Researcher: The target is a gamma-glutamylcyclotransferase family protein from Hyphomicrobiales: MRIFAFGTLKKGYALHDEGLSDAEFLGNYRTVQRFPMLIAGSWFAPMMLDAPGKGLRVKGELYNIAESKLPLLDALESVGSPGHFRKSIQVCRDDGSETGWAFAFLKSPDLAIPVHSGYLDEYTDGRFVPPWERQK

The starting binder is this nanobody: QLQLVESGGGLVQAGGSLRLSCTASGSAYILGWFRQGPGKEREFVAVIRTDDGIPYYVDSVKGRFTISRDNAKNTLYLQMNSLKSEDTAVYYCAAFGARGRYGTYWGKGTRVTVSS

Co-folded model of the target and the binder:
């Protein structure tokens, strides 16, 4: 089962070790379609919005995981809360080769308030506040 | 350092029920259960997010297992019903996202044996 990590699941980012540390890295990929990806919300999250055709082709990392691990990724990415989705999207290498389907974690545009960036093709922002560091 | 202590394992006949408990010494974002069967890798069973209580299960246990928390006792439960021989494993309590540290904390495990 293939996962496209464009945000906090990428190597060196907040959720990687919990989600993908035992996953097989398949390489660097990019979305086939354009997506709005930006830094948004009170916690400076990288959000790829469920509005294909806008924004840029988003860079990320492709991983292979056991199917039984998918619910853990859903938990880490808050799938089940309003506006948080796991969706299948097409990804390919930069030269267009190895086009295939992978799951990615998208958000409703309604969650992108406030906005802290323009549309991005790569997540490198350092401001994300993980859920376990948030005051409630 | 977060400590996790499991209990409630034992021998049970197929079709039976068992309840596992895990007492945590502190807080984490996600608490859950993994298991390791004979000759197998450790596999995901169930987790619960501690901020909203939403549970997540591997498909093979849906409808049979229920994860829950008692916040007052800082205790995580796994209610296992309709047990099958393939549920035989060492069950580990796990915590993800303890404050100030990335990574996973593990308990020592409790053995569950399902006899046919």

Where do they meet?

Modeller: Mainly along a target helix and the loop after it. Binder I30, F44, R49, Y56 and V58 cover the target from S68 to S81. Binder Y29 rests against target P131 and W132, while binder F96 and G103 meet target E18. Numbering is sequential along each chain, not by an antibody scheme. Every structure, and every gain, loss or neutral effect, is a computational estimate rather than a measurement.

Researcher: With the start as the working design, what about Y to L at position 56, A to I at 98 and G to F at 103?

Modeller: A large predicted loss. Binder Y56 lies against target P71, D74 and A75 and hydrogen bonds to the backbone of target V79. Leucine keeps the packing but cannot form that bond. Position 103 also loses its backbone hydrogen bond to target E18, so either mutation could contribute.

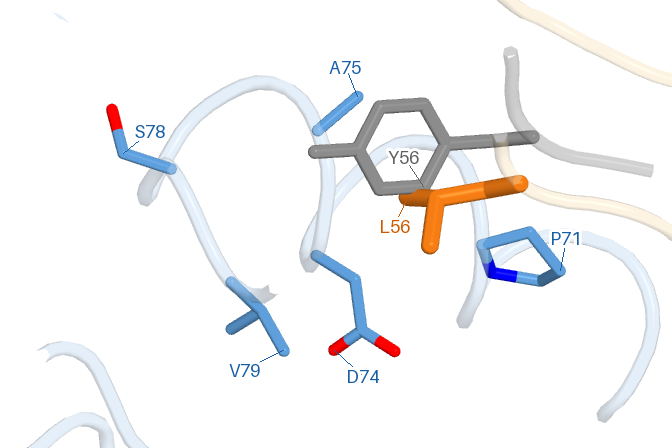
Y to L at position 56 near target P71, A75 and V79, with the old side chain gray, the new one orange and target residues blue. Here and below, any dashes link polar atoms that lie close in one sampled model; the text counts only contacts that most of the models share.

Researcher: And D to E at position 51, Y to R at 56 and F to H at 96?

Modeller: These are expected to reduce affinity sharply. They replace Y56 and the phenyl ring lying against target E18 and L72. The binder cannot be placed reliably, so its new contacts are unknown.

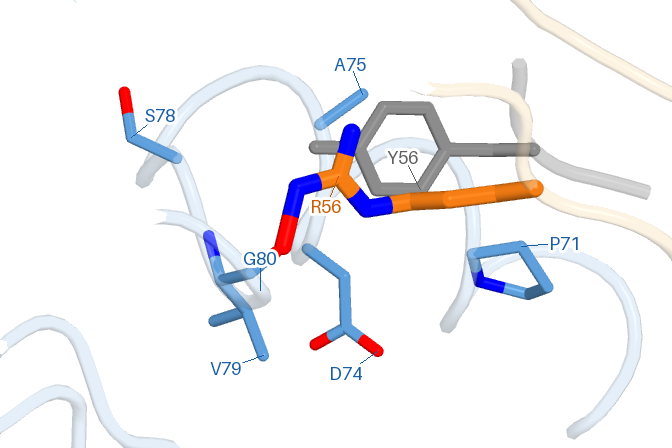
Y to R at position 56, with target P71, D74 and V79.

Researcher: What does I to N at position 54 do?

Modeller: Predicted affinity is essentially unchanged. Isoleucine only grazes target G80 and S81, and asparagine grazes S81, so there seems little packing to lose.

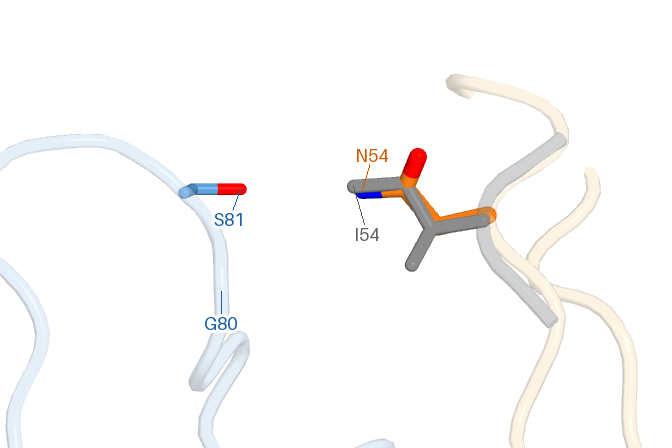
I to N at position 54, with target G80 and S81.

Researcher: How about Y to D at position 29 with G to R at 97?

Modeller: The predicted loss is large, and the model settles on no dependable binding arrangement. A short, charged aspartate is plausibly a poor substitute for a ring against target P131 and W132, though the arginine may contribute.

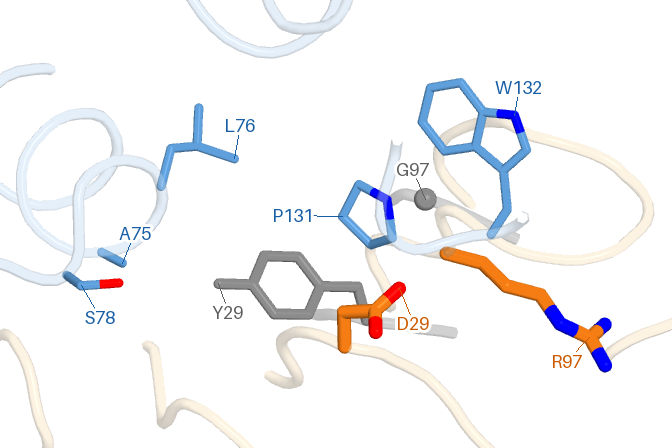
Y to D at position 29 and G to R at 97, with target P131 and W132.

Researcher: Y to V at position 29, F to H at 96 and Y to L at 102?

Modeller: That design is expected to reduce affinity. Valine still meets target P131 and W132, but histidine trades target L72 for W132, and binder F44 also leaves L72. The backbone bond to target E18 shifts from binder position 103 to 102. Poorer cover of the nonpolar L72 may be the cost.

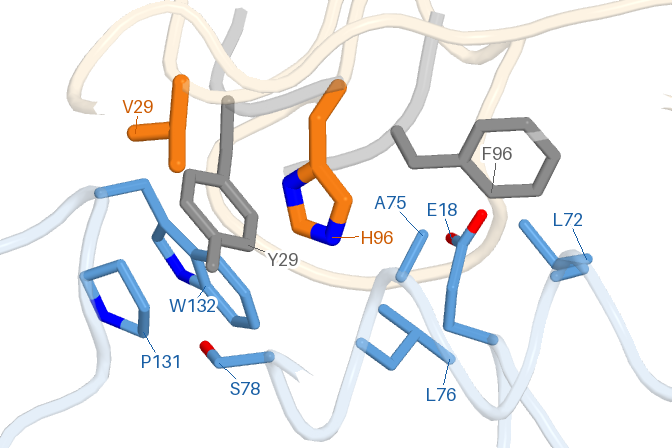
Y to V at position 29 and F to H at 96, with target E18, L72, P131 and W132.

Researcher: What follows from Y to L at position 29, G to E at 97 and G to I at 103?

Modeller: A steep predicted loss. Leucine holds target P131 but gives up W132, glutamate finds no lasting partner, and isoleucine loses the backbone bond to target E18. Two separate attachments appear to weaken together.

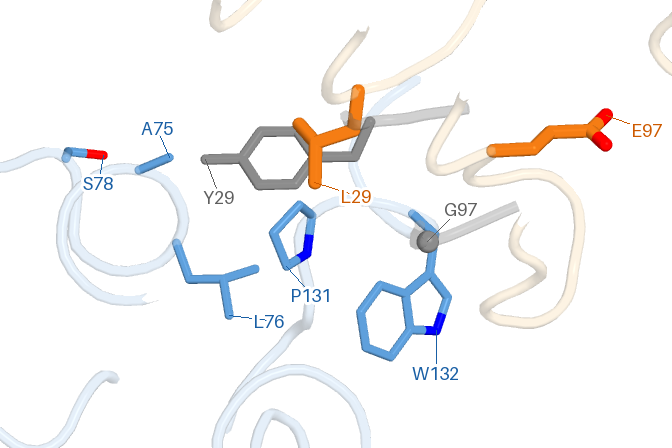
Y to L at position 29 and G to E at 97, with target P131 and W132.

Researcher: And G to N at position 97 with R to E at 99?

Modeller: The pair is expected to reduce affinity, although asparagine adds packing against target E18 and W132. Binder R99 skims target W132, E133 and Q135, whereas glutamate makes no stable contact. Reversing the charge near E133 may be unfavorable, but the contacts leave the cause open.

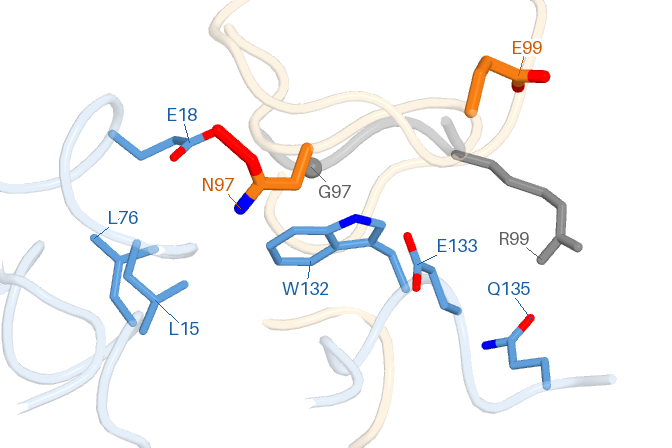
G to N at position 97 and R to E at 99, with target E18, W132 and E133.

Researcher: What about R to N at position 49, D to L at 52 and Y to M at 56?

Modeller: A large loss is predicted. Arginine's hydrogen bonds to target S78 and S81 give way to an asparagine bond to the A75 backbone. Methionine loses tyrosine's contact with target A75 and its bond to V79. Leucine's new packing against both serines apparently cannot compensate.

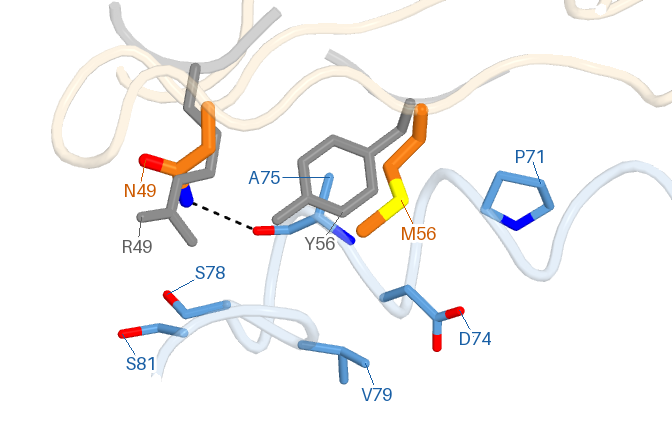
Y to M at position 56 and R to N at 49, with target A75, S78, V79 and S81.

Researcher: Y to I at position 56 with Y to N at 102?

Modeller: This gives a predicted loss. Isoleucine preserves the helix packing but has no hydroxyl for target V79, and asparagine lets go of target A14 and W132. Binder R49 also loses its bond to target S78, so several things could matter.

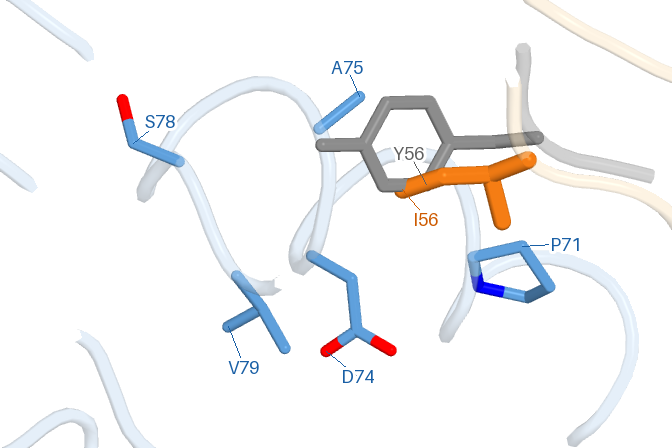
Y to I at position 56, with target P71, A75 and V79.

Researcher: What does R to S at position 49 do alone?

Modeller: It is expected to reduce affinity greatly. Arginine lies along target A75 and S78 and hydrogen bonds to S78 and S81, while serine seems too short to keep any of this. As a lone mutation, it ties the loss to position 49.

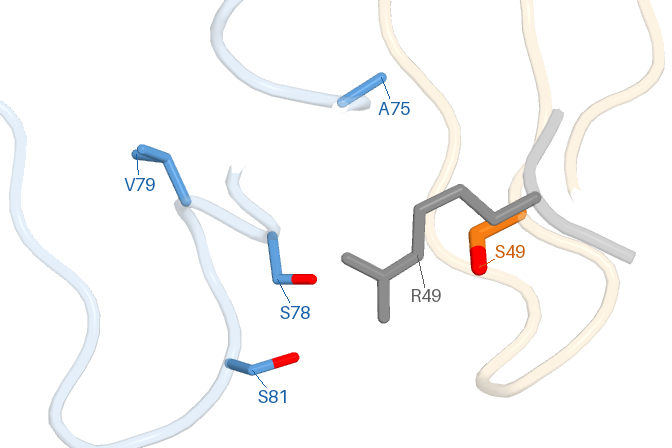
R to S at position 49, with target A75, S78 and S81.

Researcher: And Y to E at position 29, Y to I at 102 and G to A at 103?

Modeller: Together they bring a predicted loss. Glutamate keeps target P131 but not W132, isoleucine keeps target W132 but not A14, and alanine loses the backbone bond to target E18. Each position gives something up, so none can be singled out.

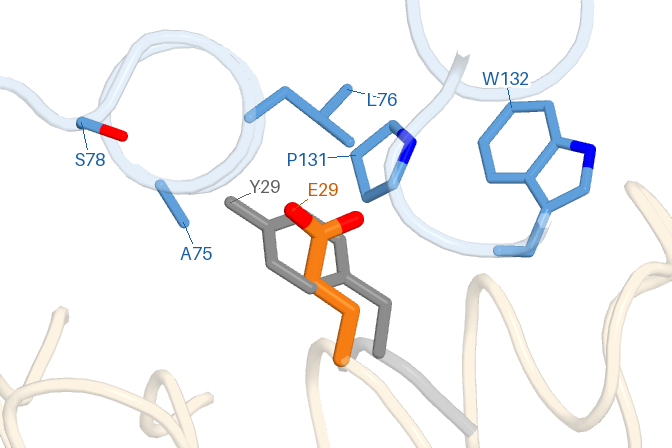
Y to E at position 29, with target P131 and W132.

Researcher: How does I to V at position 54 fare?

Modeller: It is about neutral for predicted affinity. The shorter valine drops the faint contacts with target G80 and S81. Binder R49 loses its bond to target S78 too, suggesting that this bond alone is dispensable.

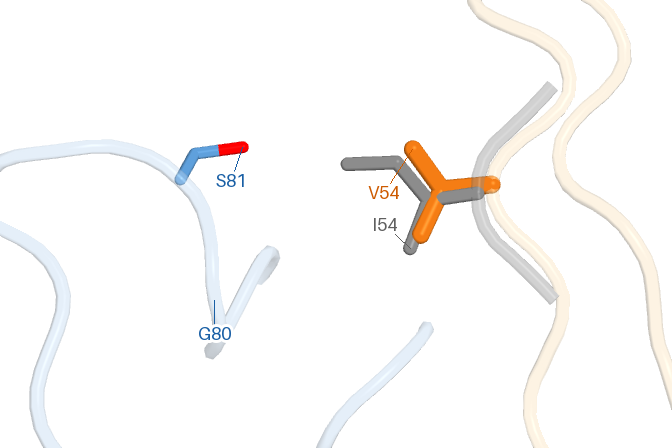
I to V at position 54, with target G80 and S81.

Researcher: D to H at position 52 with Y to F at 56?

Modeller: These mutations are expected to reduce affinity. Histidine, like aspartate, only brushes target S81. Phenylalanine keeps the ring's packing without the bond to target V79, which hints that the hydroxyl matters. However, binder R49 and F96 also lose packing, and histidine's part is not isolated.

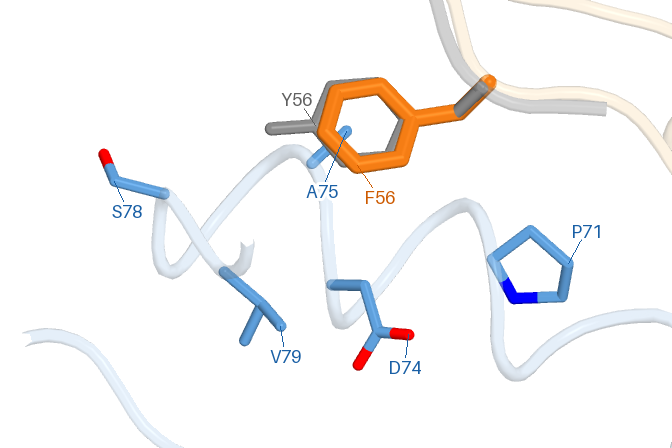
Y to F at position 56, with target P71, A75 and V79.

Researcher: What about Y to W at position 29?

Modeller: It is expected to enhance affinity, and this becomes the working design. Tryptophan keeps target P131 and W132 and also reaches L15 and L76, so its larger ring probably fills the nonpolar patch between loops and helix more fully. Binder V47 now meets target L72, and binder D52 bonds to target S81. Target E18 bonds to binder T104 instead of G103, while binder Y102 leaves target A14.

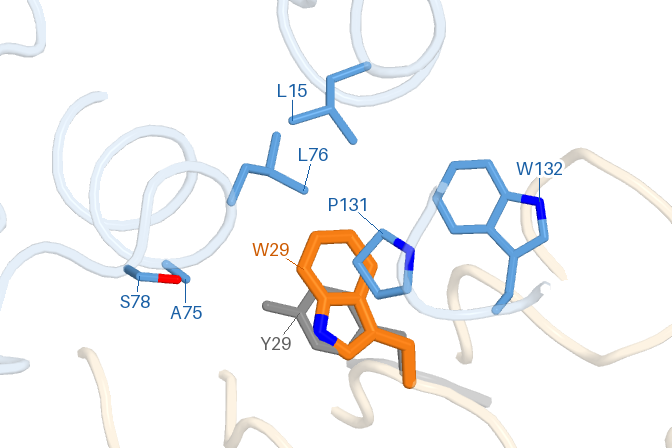
Y to W at position 29, with target L15, L76, P131 and W132.

Researcher: On that design, F to R at position 96 and G to I at 97?

Modeller: A large predicted loss, even though arginine forms a salt bridge with target E18. Isoleucine, like glycine, hardly reaches target W132. Binder W29, I30 and V47 lose contact with target L15, A75 and L72 respectively, so disturbed nonpolar packing may outweigh the charge pair.

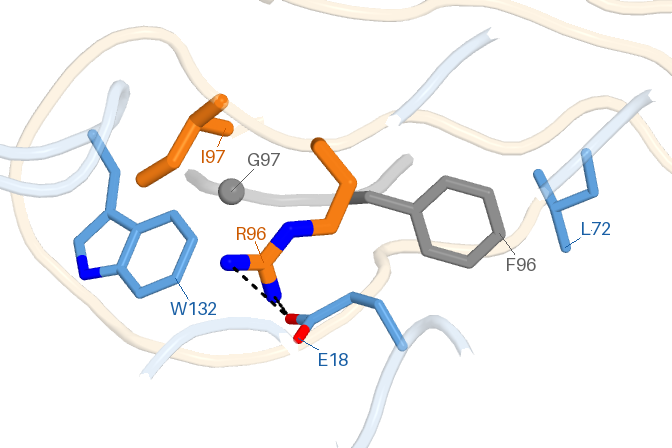
F to R at position 96 and G to I at 97, with target E18, L72 and W132.

Researcher: And I to R at position 54 with Y to T at 102?

Modeller: A predicted gain, and both join W29 in the working design. Where isoleucine only grazes the loop, arginine lies against target G80 and hydrogen bonds to its backbone. Threonine gives up tyrosine's contact with target W132 and a bond to E133. The contacts point toward arginine, but no design separates the two.

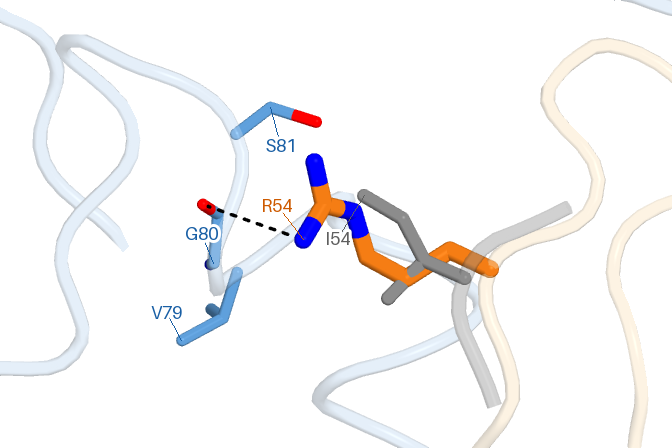
I to R at position 54, with target V79, G80 and S81.

Researcher: What of W to D at position 29, D to N at 52 and G to R at 97?

Modeller: They are expected to reduce affinity substantially. Aspartate loses target L15 and L76 and only skims P131 and W132, while positions 52 and 97 stay marginal. Binder R49 also leaves target S78. Emptying the tryptophan's patch is a likely contributor.

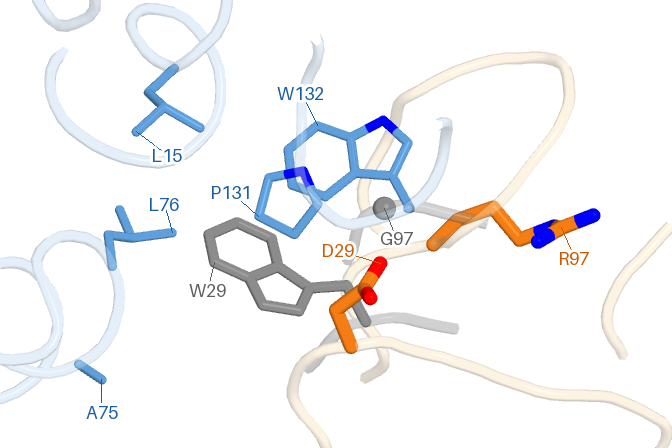
W to D at position 29 and G to R at 97, with target L15, L76, P131 and W132.

Researcher: F to L at position 96, A to I at 98 and R to P at 99?

Modeller: This design is expected to enhance affinity, and all three are kept. Proline settles against target W132, which arginine only brushes and position 98 still scarcely reaches. Leucine retains target E18 but not L72. Binder T102 gains a hydrogen bond to target D17, and binder G103 regains its backbone bond to E18. The binder loop may sit more favorably, but the credit belongs to the group.

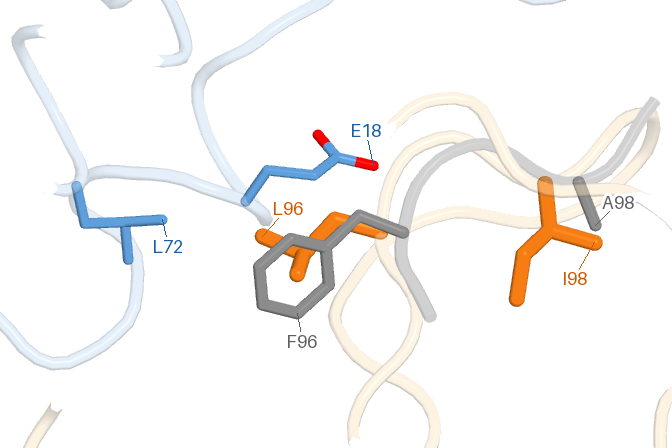
F to L at position 96 and A to I at 98, with target E18 and L72.

Researcher: Which design is best overall?

Modeller: The one carrying W29, R54, L96, I98, P99 and T102, with a confidently modelled interface and a large predicted gain over the start: QLQLVESGGGLVQAGGSLRLSCTASGSAWILGWFRQGPGKEREFVAVIRTDDGRPYYVDSVKGRFTISRDNAKNTLYLQMNSLKSEDTAVYYCAALGIPGRTGTYWGKGTRVTVSS

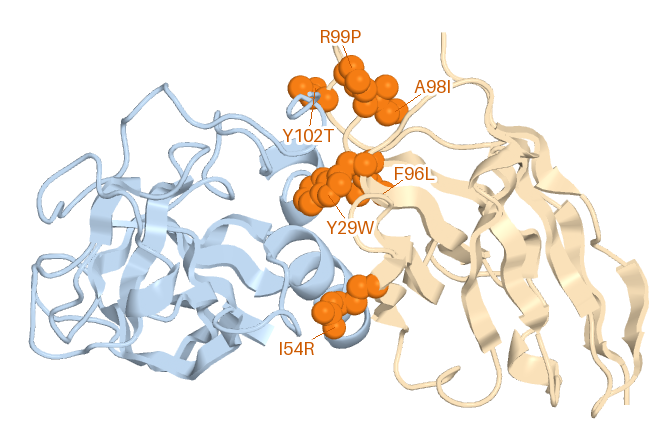
The final complex, with the target pale blue, the binder pale orange and side chains that differ from the start as orange spheres.

Researcher: So what does this target want from a binder?

Modeller: The predictions most clearly favor tryptophan at binder position 29, spanning target L15, L76, P131 and W132, and a long hydrogen bond donor, arginine, at 49 beside target A75 and S78. Combined mutations also support tyrosine at 56, with its ring on the helix and its hydroxyl at target V79, and arginine at 54, reaching target G80. Binder I30, F44 and V47 supply nonpolar cover for the helix, though they are never varied. Binder L96, I98 and P99 are favored as a set, in a loop that meets target D17, E18 and W132.

The predictions argue against acidic residues at binder position 29, short side chains at 49 and giving up packing for a salt bridge at 96. Every design replacing binder Y56, G97 or G103 also shows a predicted loss, always alongside other mutations, so keeping that tyrosine and both glycines is the cautious choice.